# Mutating a nanobody against a Rotatin N-terminal domain-containing protein

The starting design is a 115-residue nanobody directed at a Rotatin N-terminal domain-containing protein from Guillardia theta.

Target sequence, possibly one domain of the protein: MEVSSLVRKLGHESMQIRKHAMSSILFKIKQKLICIPQLWEADLMIFPLLLEWFNYPNAPLQQEVLELVHSICSAYPDAASTFTQVGAIPFFQEMKRHCNIALKECVGSVLNILLSTPRNENLVKDVLIRSKVKGLF

Starting nanobody: QVQLQESGGGLVQAGGSLRLSCAASGSTVSKSMMTWYRQAPGKQREWVATMFRIGRPFYASSVEGRFTLSRDNAKNTVYLQMNSLKPEDTAVYYCNLFRNGVQYWGQGTQVTVSS

Modelled complex:
């Protein structure tokens, strides 16, 4: 399945479809079948979708998705800045207060990266340009 | 087709309040990620606040405690209540709706805060 289709399905109304899409993305990255930048090259909405993942009730794969967010922020300053622009700092500050101890360390590490990353709009312009694209396939 | 109409902008003195509205047609706000952005002349666009489909709204640090994002599902509308306005809040405010891999923008509403 194409990366762009998987990213779009992360916002699907069905939890089963969201879980399958996320599992496929994580597997493909682990097996080096895709590289991480392909996620936002396919669709810049990956950034808000990865945050929204943690707002679903009983969201599955929380540790794995958080590790993906950490990897993105650690390796790609433009992506870390984009997470900040879509509200990741206050989101993860709230999550850190309520998550279990295993997740707190990773959330804290993500926050440290976000807070220390210089702001830029290298990816934000692309989101605005693509706002007219309708999902016709 | 999806359309967003922002309203409620205007001229206000520092310390004043405004309530912005974003009325949607062609898509359901309660099933969408709703975001407000703003852009001042000569500056890059700035994220202001986001309401996910689930959970509470999140705010930029520059507006937290002063701005409140809320949703009225019956009117298919989101609101941005802006209190304690400052001249640096002067900008065009844009509503953004994201659903099913597509994001939509309104045309914006001007907010001007005089000192």
């Amino acid at each position: 399945m194409e990366v762009s289709s998987l990213v779009r399905k992360l916002g699907h109304e069905s939890m089963q479809i969201r879980k399958h899409a996320m599992s496929s993305i994580l597997f493909k990255i682990k097996q080096k079948l895709i590289c991480i930048p392909q996620l936002w090259e396919a669709d810049l909405m990956i950034f808000p979708l990865l945050l929204e993942w943690f707002n679903y009730p009983n969201a599955p794969l929380q540790q794995e998705v958080l590790e993906l967010v950490h990897s993105i922020c650690s390796a790609y300053p433009d992506a870390a800045s984009t997470f900040t622009q879509v509200g990741a700092i206050p989101f993860f500050q709230e999550m850190k207060r309520h998550c279990n101890i295993a997740l707190k360390e990773c959330v804290g590490s993500v926050l440290n990266i976000l807070l220390s990353t210089p702001r830029n709009e290298n990816l934000v312009k692309d989101v605005l340009i693509r706002s007219k694209v309708k999902g016709l396939f | 087709q999806v359309q967003l109409q922002e309203s409620g902008g205007g001229l206000v003195q520092a310390g004043g309040s405004l309530r912005l509205s974003c009325a949607a047609s062609g898509s359901t706000v309660s099933k969408s990620m709703m975001t407000w952005y703003r852009q001042a002349p000569g500056k890059q666009r700035e994220w202001v606040a986001t309401m996910f489909r689930i959970g509470r709204p999140f705010y930029a640090s520059s507006v937290e405690g002063r701005f409140t994002l809320s949703r009225d599902n019956a009117k298919n509308t989101v609101y941005l209540q802006m209190n304690s306005l400052k001249p640096e809040d002067t900008a065009v405010y844009y509503c953004n709706l994201f659903r099913n891999g597509v994001q939509y923008w309104g045309q914006g509403t001007q907010v001007t805060v005089s000192s």

Numbering runs sequentially along each chain, without an antibody scheme. All structures and binding outcomes here come from computation, not experiment.

In CDR1, binder M33 rests on target P48. In CDR2, F52 lies against target L51, E52 and F91, R53 forms a salt bridge with target E52, and F58 covers target P90 and F91. In CDR3, F98 meets target M45 and L49, while R99 pairs with target E13. Framework W47 lies across target Q85, V86 and G87.

Each variant is built on and compared with the reference, the best design so far.

## 1. M33R/I54Y/F58D

One would expect the M33R/I54Y/F58D variant to bind much more weakly than the starting design, which remains the reference. No reliable pose emerges. Originally, binder M33 touches target P48, I54 meets target N55 and Y56, and F58 covers target P90 and F91. Placing charges against nonpolar surfaces is probably costly, but the mutations cannot be judged separately.

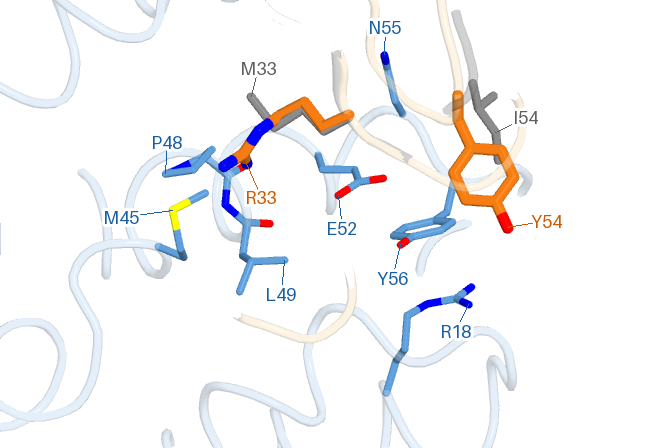
M33R and I54Y laid onto the earlier pose near target P48, N55 and Y56, with old side chains gray, new ones orange and target residues blue. Here and below, any dashes link polar atoms that lie close in one sampled model; the discussion ignores those that don't recur across predictions.

## 2. F98M

Predicted affinity increases greatly with F98M, which enters the reference. Methionine keeps the phenylalanine's contacts with target M45 and L49 and adds P48. A flexible nonpolar chain may fit this helical surface better than a rigid ring. Elsewhere, target N55 trades its packing against binder I54 for contact with F52.

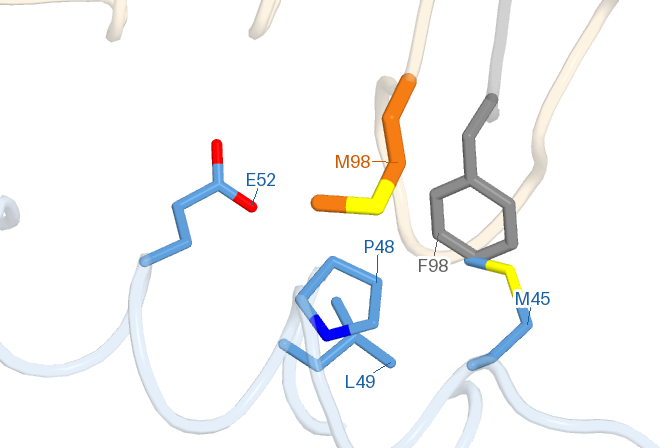
F98M beside target M45, P48, L49 and E52.

## 3. F58M

The F58M form is predicted to perform far worse than the reference and is set aside. Binder F58 lies against target P90, F91 and E94, whereas methionine yields no dependable pose. Aromatic rings stack well on proline and phenylalanine, so this site seems to need a flat face as well as hydrophobicity.

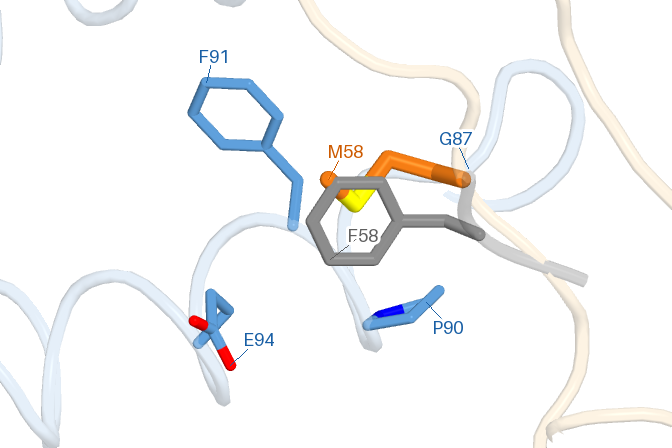
F58M near target P90, F91 and E94.

## 4. Q103W

In the model, Q103W makes the binder stickier toward the target, and this variant becomes the reference. The CDR3 glutamine touches target M45; tryptophan instead reaches target V86, V124 and L128, a nonpolar patch that plausibly suits its large ring.

The pose also shifts. Binder M33 gains target M45 and L49, and binder Y37 hydrogen-bonds to the backbone of target Q85, while binder M98 loses target P48 and L49. The benefit may therefore extend beyond the ring's own contacts.

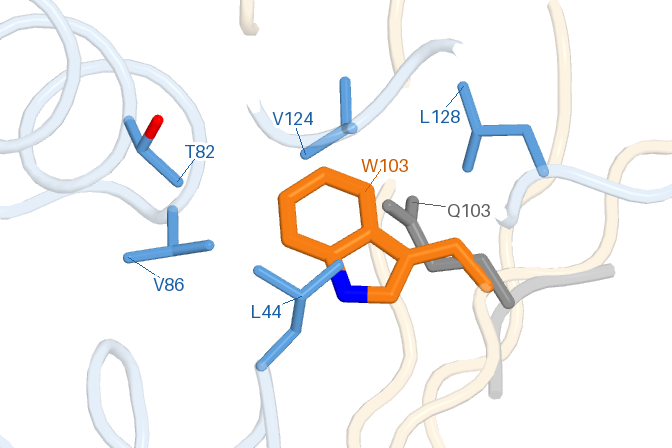
Q103W near target V86, V124 and L128, with the old binder laid onto the new pose.

## 5. F52Y/V102A/W103Q

One would expect F52Y/V102A/W103Q to bind more tightly than the reference, and all three mutations are carried forward. Binder Y52 keeps the phenylalanine's contacts with target L51, E52 and F91 but exchanges P48 for N55, a reasonable neighbor for a hydroxyl group. A102 grazes target M45, where valine had no stable partner. The restored Q103 leaves the nonpolar patch and returns to M45.

As the pose moves, binder R53 hydrogen-bonds to and packs against target Y56, and binder I54 reaches target P57. No single mutation can be credited, but tryptophan at 103 is evidently dispensable in this combination.

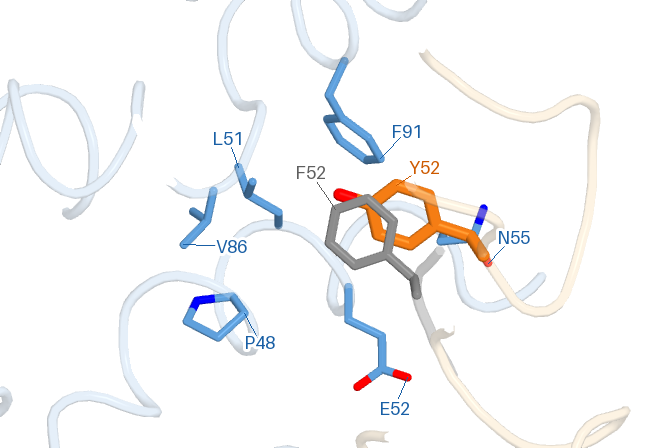
F52Y among target P48, L51, E52, N55 and F91.

## 6. T50I

Predicted affinity decreases with T50I, so the reference stands. Threonine only brushes target V86, while isoleucine packs against it. However, the pose shifts: binder W47 loses V86, Y52 loses target N55, and R53 stops packing on target Y56. New contacts by binder M33 and Y37 apparently do not compensate for this displacement.

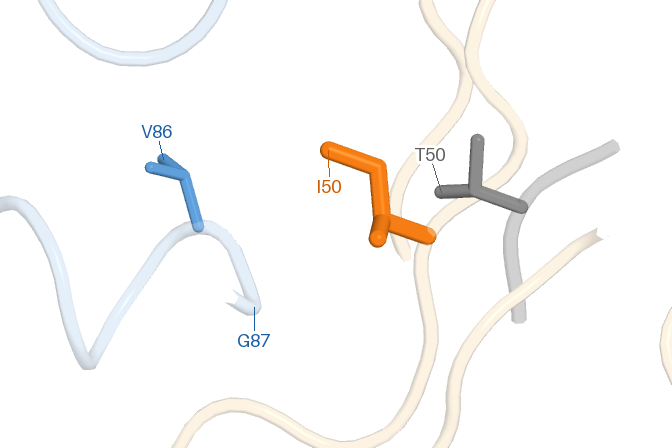
T50I beside target V86 and G87.

## 7. Y59G

The Y59G form fares far worse than the reference in the prediction and is dropped. Both tyrosine and glycine make only glancing contact with target P90, so direct contacts do not explain the result. The pose changes, and glycine's flexibility may loosen the strand that carries binder F58.

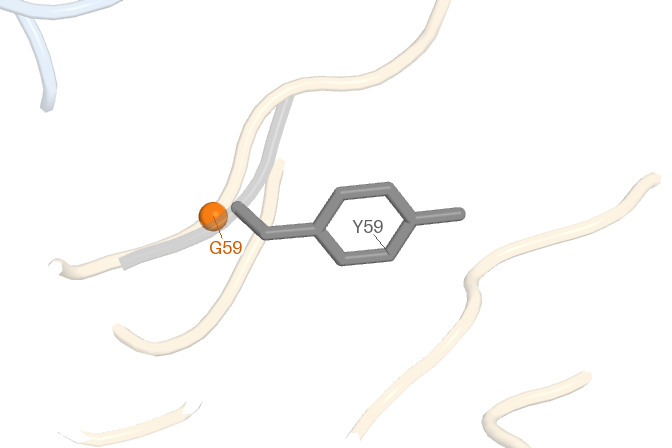
Y59G, with no target residue close enough to be drawn.

## 8. A102S

A102S leaves the binder about as sticky as before in the model, and the reference keeps alanine. Either small side chain just skims target M45. Elsewhere, binder R53 loses its salt bridge with target E52 and approaches the like-charged target R18, and binder N100 stops packing on target E13, with little net effect.

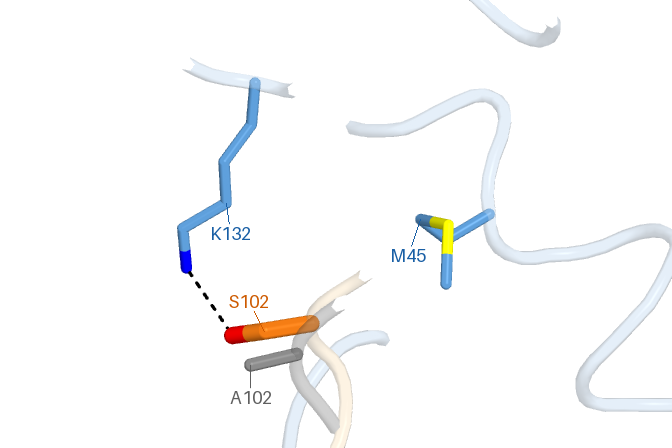
A102S near target M45 and K132.

## 9. I54H

One would expect the I54H variant to bind far more weakly than the reference, which is retained. Like isoleucine, histidine packs against target P57 and keeps a backbone hydrogen bond to target N55. Farther away, binder N100 loses its hydrogen bond to the backbone of target E13. A polar ring may suit P57 less well, although the local contacts hardly account for so large a drop.

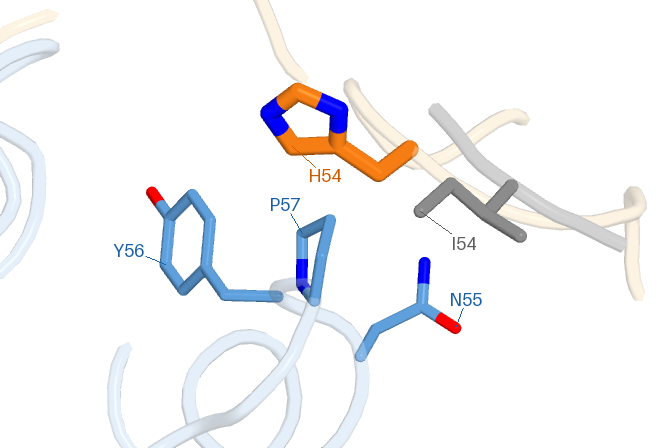
I54H beside target N55, Y56 and P57.

## 10. M33I

Computed affinity falls sharply with M33I, and methionine stays. Isoleucine keeps target P48 and adds M45, but the binder moves. Its Y52 loses target N55, and its R53 loses both packing and hydrogen bonding with target Y56. Branching close to the backbone may prevent the fit that methionine allows. As with T50I, added local packing comes with lost CDR2 contacts.

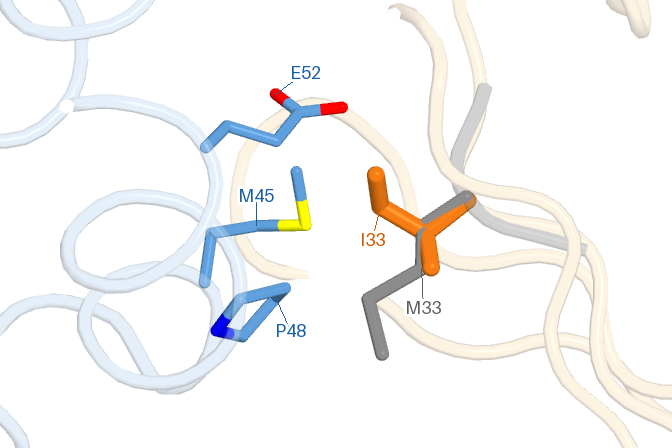
M33I near target M45, P48 and E52, with the old binder laid onto the new pose.

## 11. Y52K

The Y52K form is predicted to perform far worse than the reference and is not kept. Lysine still touches target N55 and F91 but gives up the tyrosine's packing on target L51 and E52. In the shifted pose, binder M33 also leaves target P48, and binder I54 loses its backbone bond to N55. A slender charged chain seems a poor substitute for a ring here, despite the nearby glutamate.

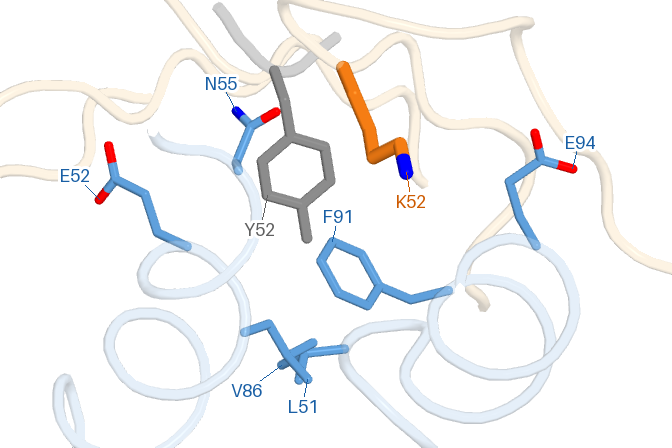
Y52K among target L51, E52, N55 and F91.

## 12. N100K

N100K makes the modelled binder much less sticky, leaving the reference unchanged. The CDR3 asparagine shares a backbone-to-backbone hydrogen bond with target G11, and both packs against target E13 and bonds to its backbone. Lysine merely grazes target R8, another positive residue. The pose shifts, and binder R99 loses its salt bridge with E13. A short amide probably fits this stretch of backbone as lysine cannot.

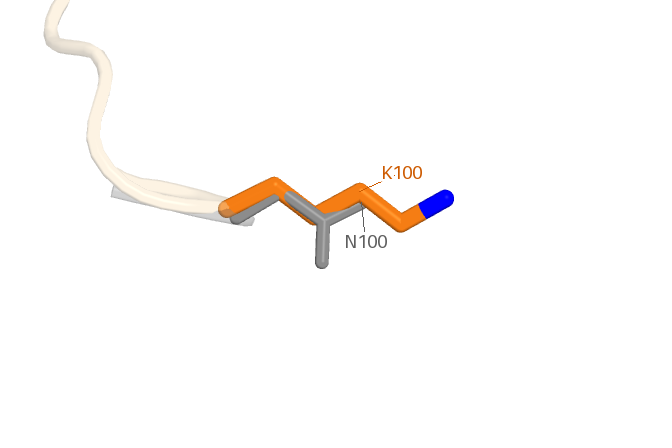
N100K with the old binder laid onto the new pose and no target residue close enough to be drawn.

## 13. M33Y/Y52L/G101S

One would expect M33Y/Y52L/G101S to bind much more weakly, so the reference holds. The variant has no trustworthy pose. In the reference, binder M33 sits on target P48, Y52 spans target L51, E52, N55 and F91, and G101 lightly touches target R8, G11, M45 and L49. Crowding at 33 or 101, or loss of the ring at 52, could each contribute.

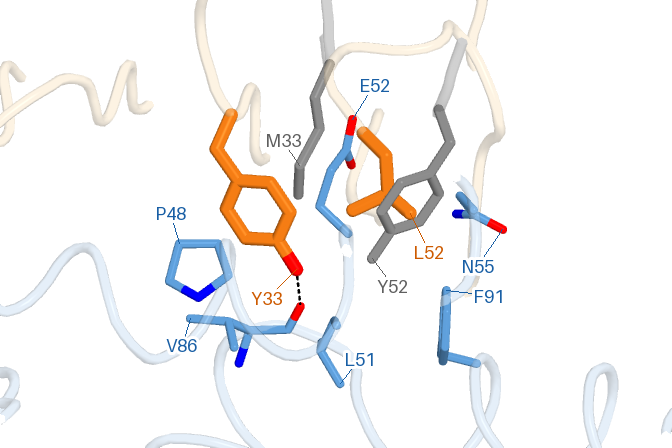
Y52L and M33Y near target P48, L51, E52, N55 and F91.

## 14. M98Q

Predicted affinity drops steeply with M98Q, which is discarded. By now, binder M98 contacts target M45, P48, L49 and E52; glutamine retains only M45 and P48. The two side chains are similar in length and flexibility, suggesting that methionine's nonpolar character matters as well as its shape.

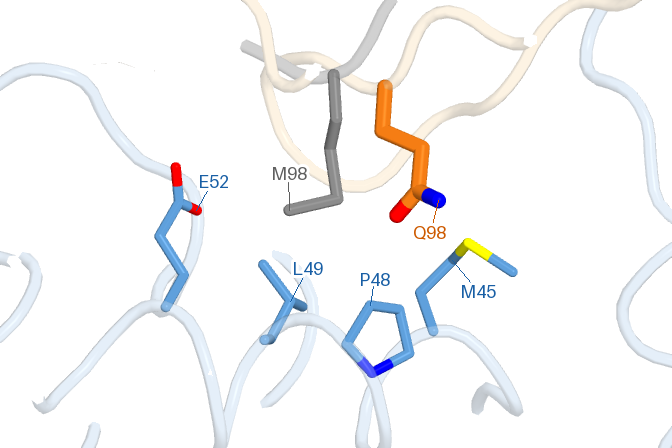
M98Q beside target M45, P48, L49 and E52.

## 15. Y52R/R53T/M98V

The Y52R/R53T/M98V form is computed to perform far worse than the reference and is not adopted. No credible pose is found. The mutations remove the binder's ring beside target L51 and F91, its arginine against target E52 and Y56, and its methionine across target M45, P48 and L49. Their separate costs are unknown.

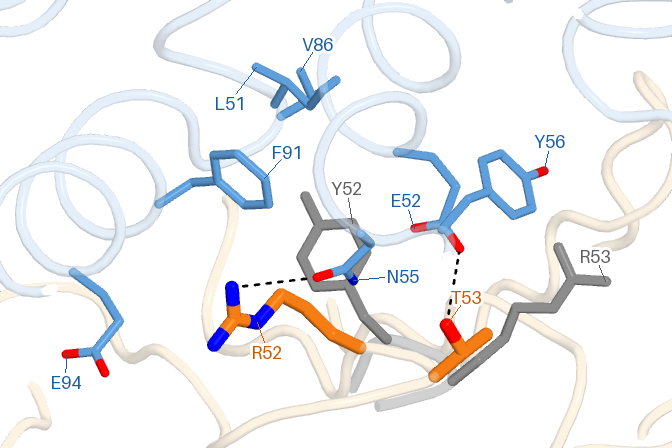
Y52R and R53T near target L51, E52, N55, Y56 and F91.

## 16. N100G

N100G renders the binder far less sticky in the prediction, so asparagine remains. Glycine loses the hydrogen bonds to target G11 and E13 and only brushes target R8, D43 and M45. Since both glycine and lysine forfeit these bonds, asparagine's side chain probably also holds the binder's backbone in position.

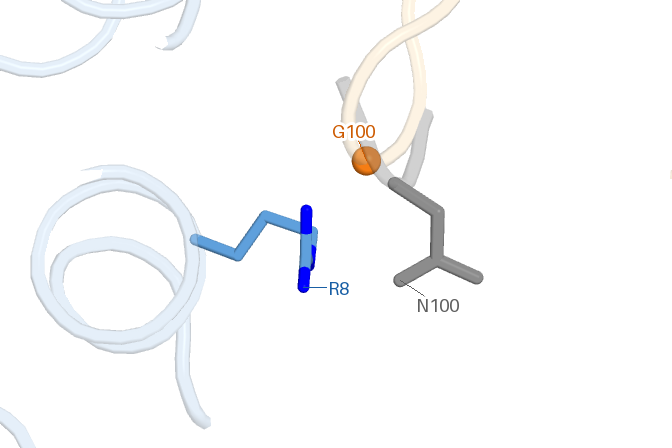
N100G near target R8, with the old binder laid onto the new pose.

## 17. R53S

One would expect the R53S variant to bind far more weakly, and the reference keeps arginine. That side chain forms a salt bridge with target E52 and both stacks against and hydrogen-bonds to target Y56. Serine is too short for either partner and only grazes target N55. Because A102S loses the salt bridge with little effect, the contacts with Y56 may be especially important.

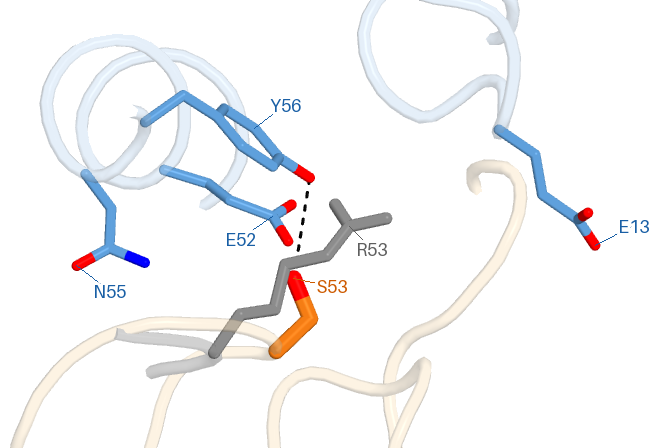
R53S near target E13, E52, N55 and Y56.

## What this target wants from a binder

The best design is variant 5, which differs from the start by F52Y/F98M/V102A. It has a confidently modelled interface and is predicted to bind far better than the starting nanobody.

Final sequence: QVQLQESGGGLVQAGGSLRLSCAASGSTVSKSMMTWYRQAPGKQREWVATMYRIGRPFYASSVEGRFTLSRDNAKNTVYLQMNSLKPEDTAVYYCNLMRNGAQYWGQGTQVTVSS

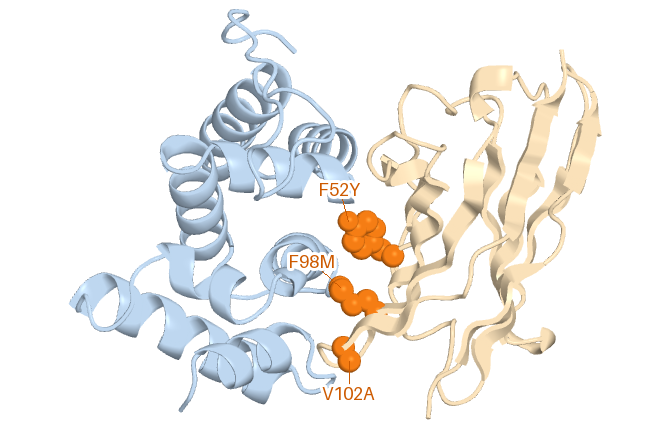
The final complex, with the target pale blue, the binder pale orange and side chains that differ from the start as orange spheres.

The predictions favor flexible, unbranched, nonpolar side chains on the target's M45, P48 and L49 patch, supplied by binder M33 and M98. They favor aromatic rings at binder 52 and 58, against target L51, P90 and F91, with binder W47 alongside on target Q85 to G87. At the edge, binder I54 suits target P57.

The favored polar contacts are specific: binder R53 reaches target E52 and Y56, R99 pairs with target E13, and N100 bonds to the backbone of target G11 and E13. Binder position 102 accepts either alanine or serine.

The predictions disfavor a polar residue at binder 98, loss of the rings at 52 or 58, histidine at 54, glycine at 59, and replacement of R53 or N100. They also disfavor isoleucine at 33 or 50, where extra local packing comes with a shifted pose and lost CDR2 contacts.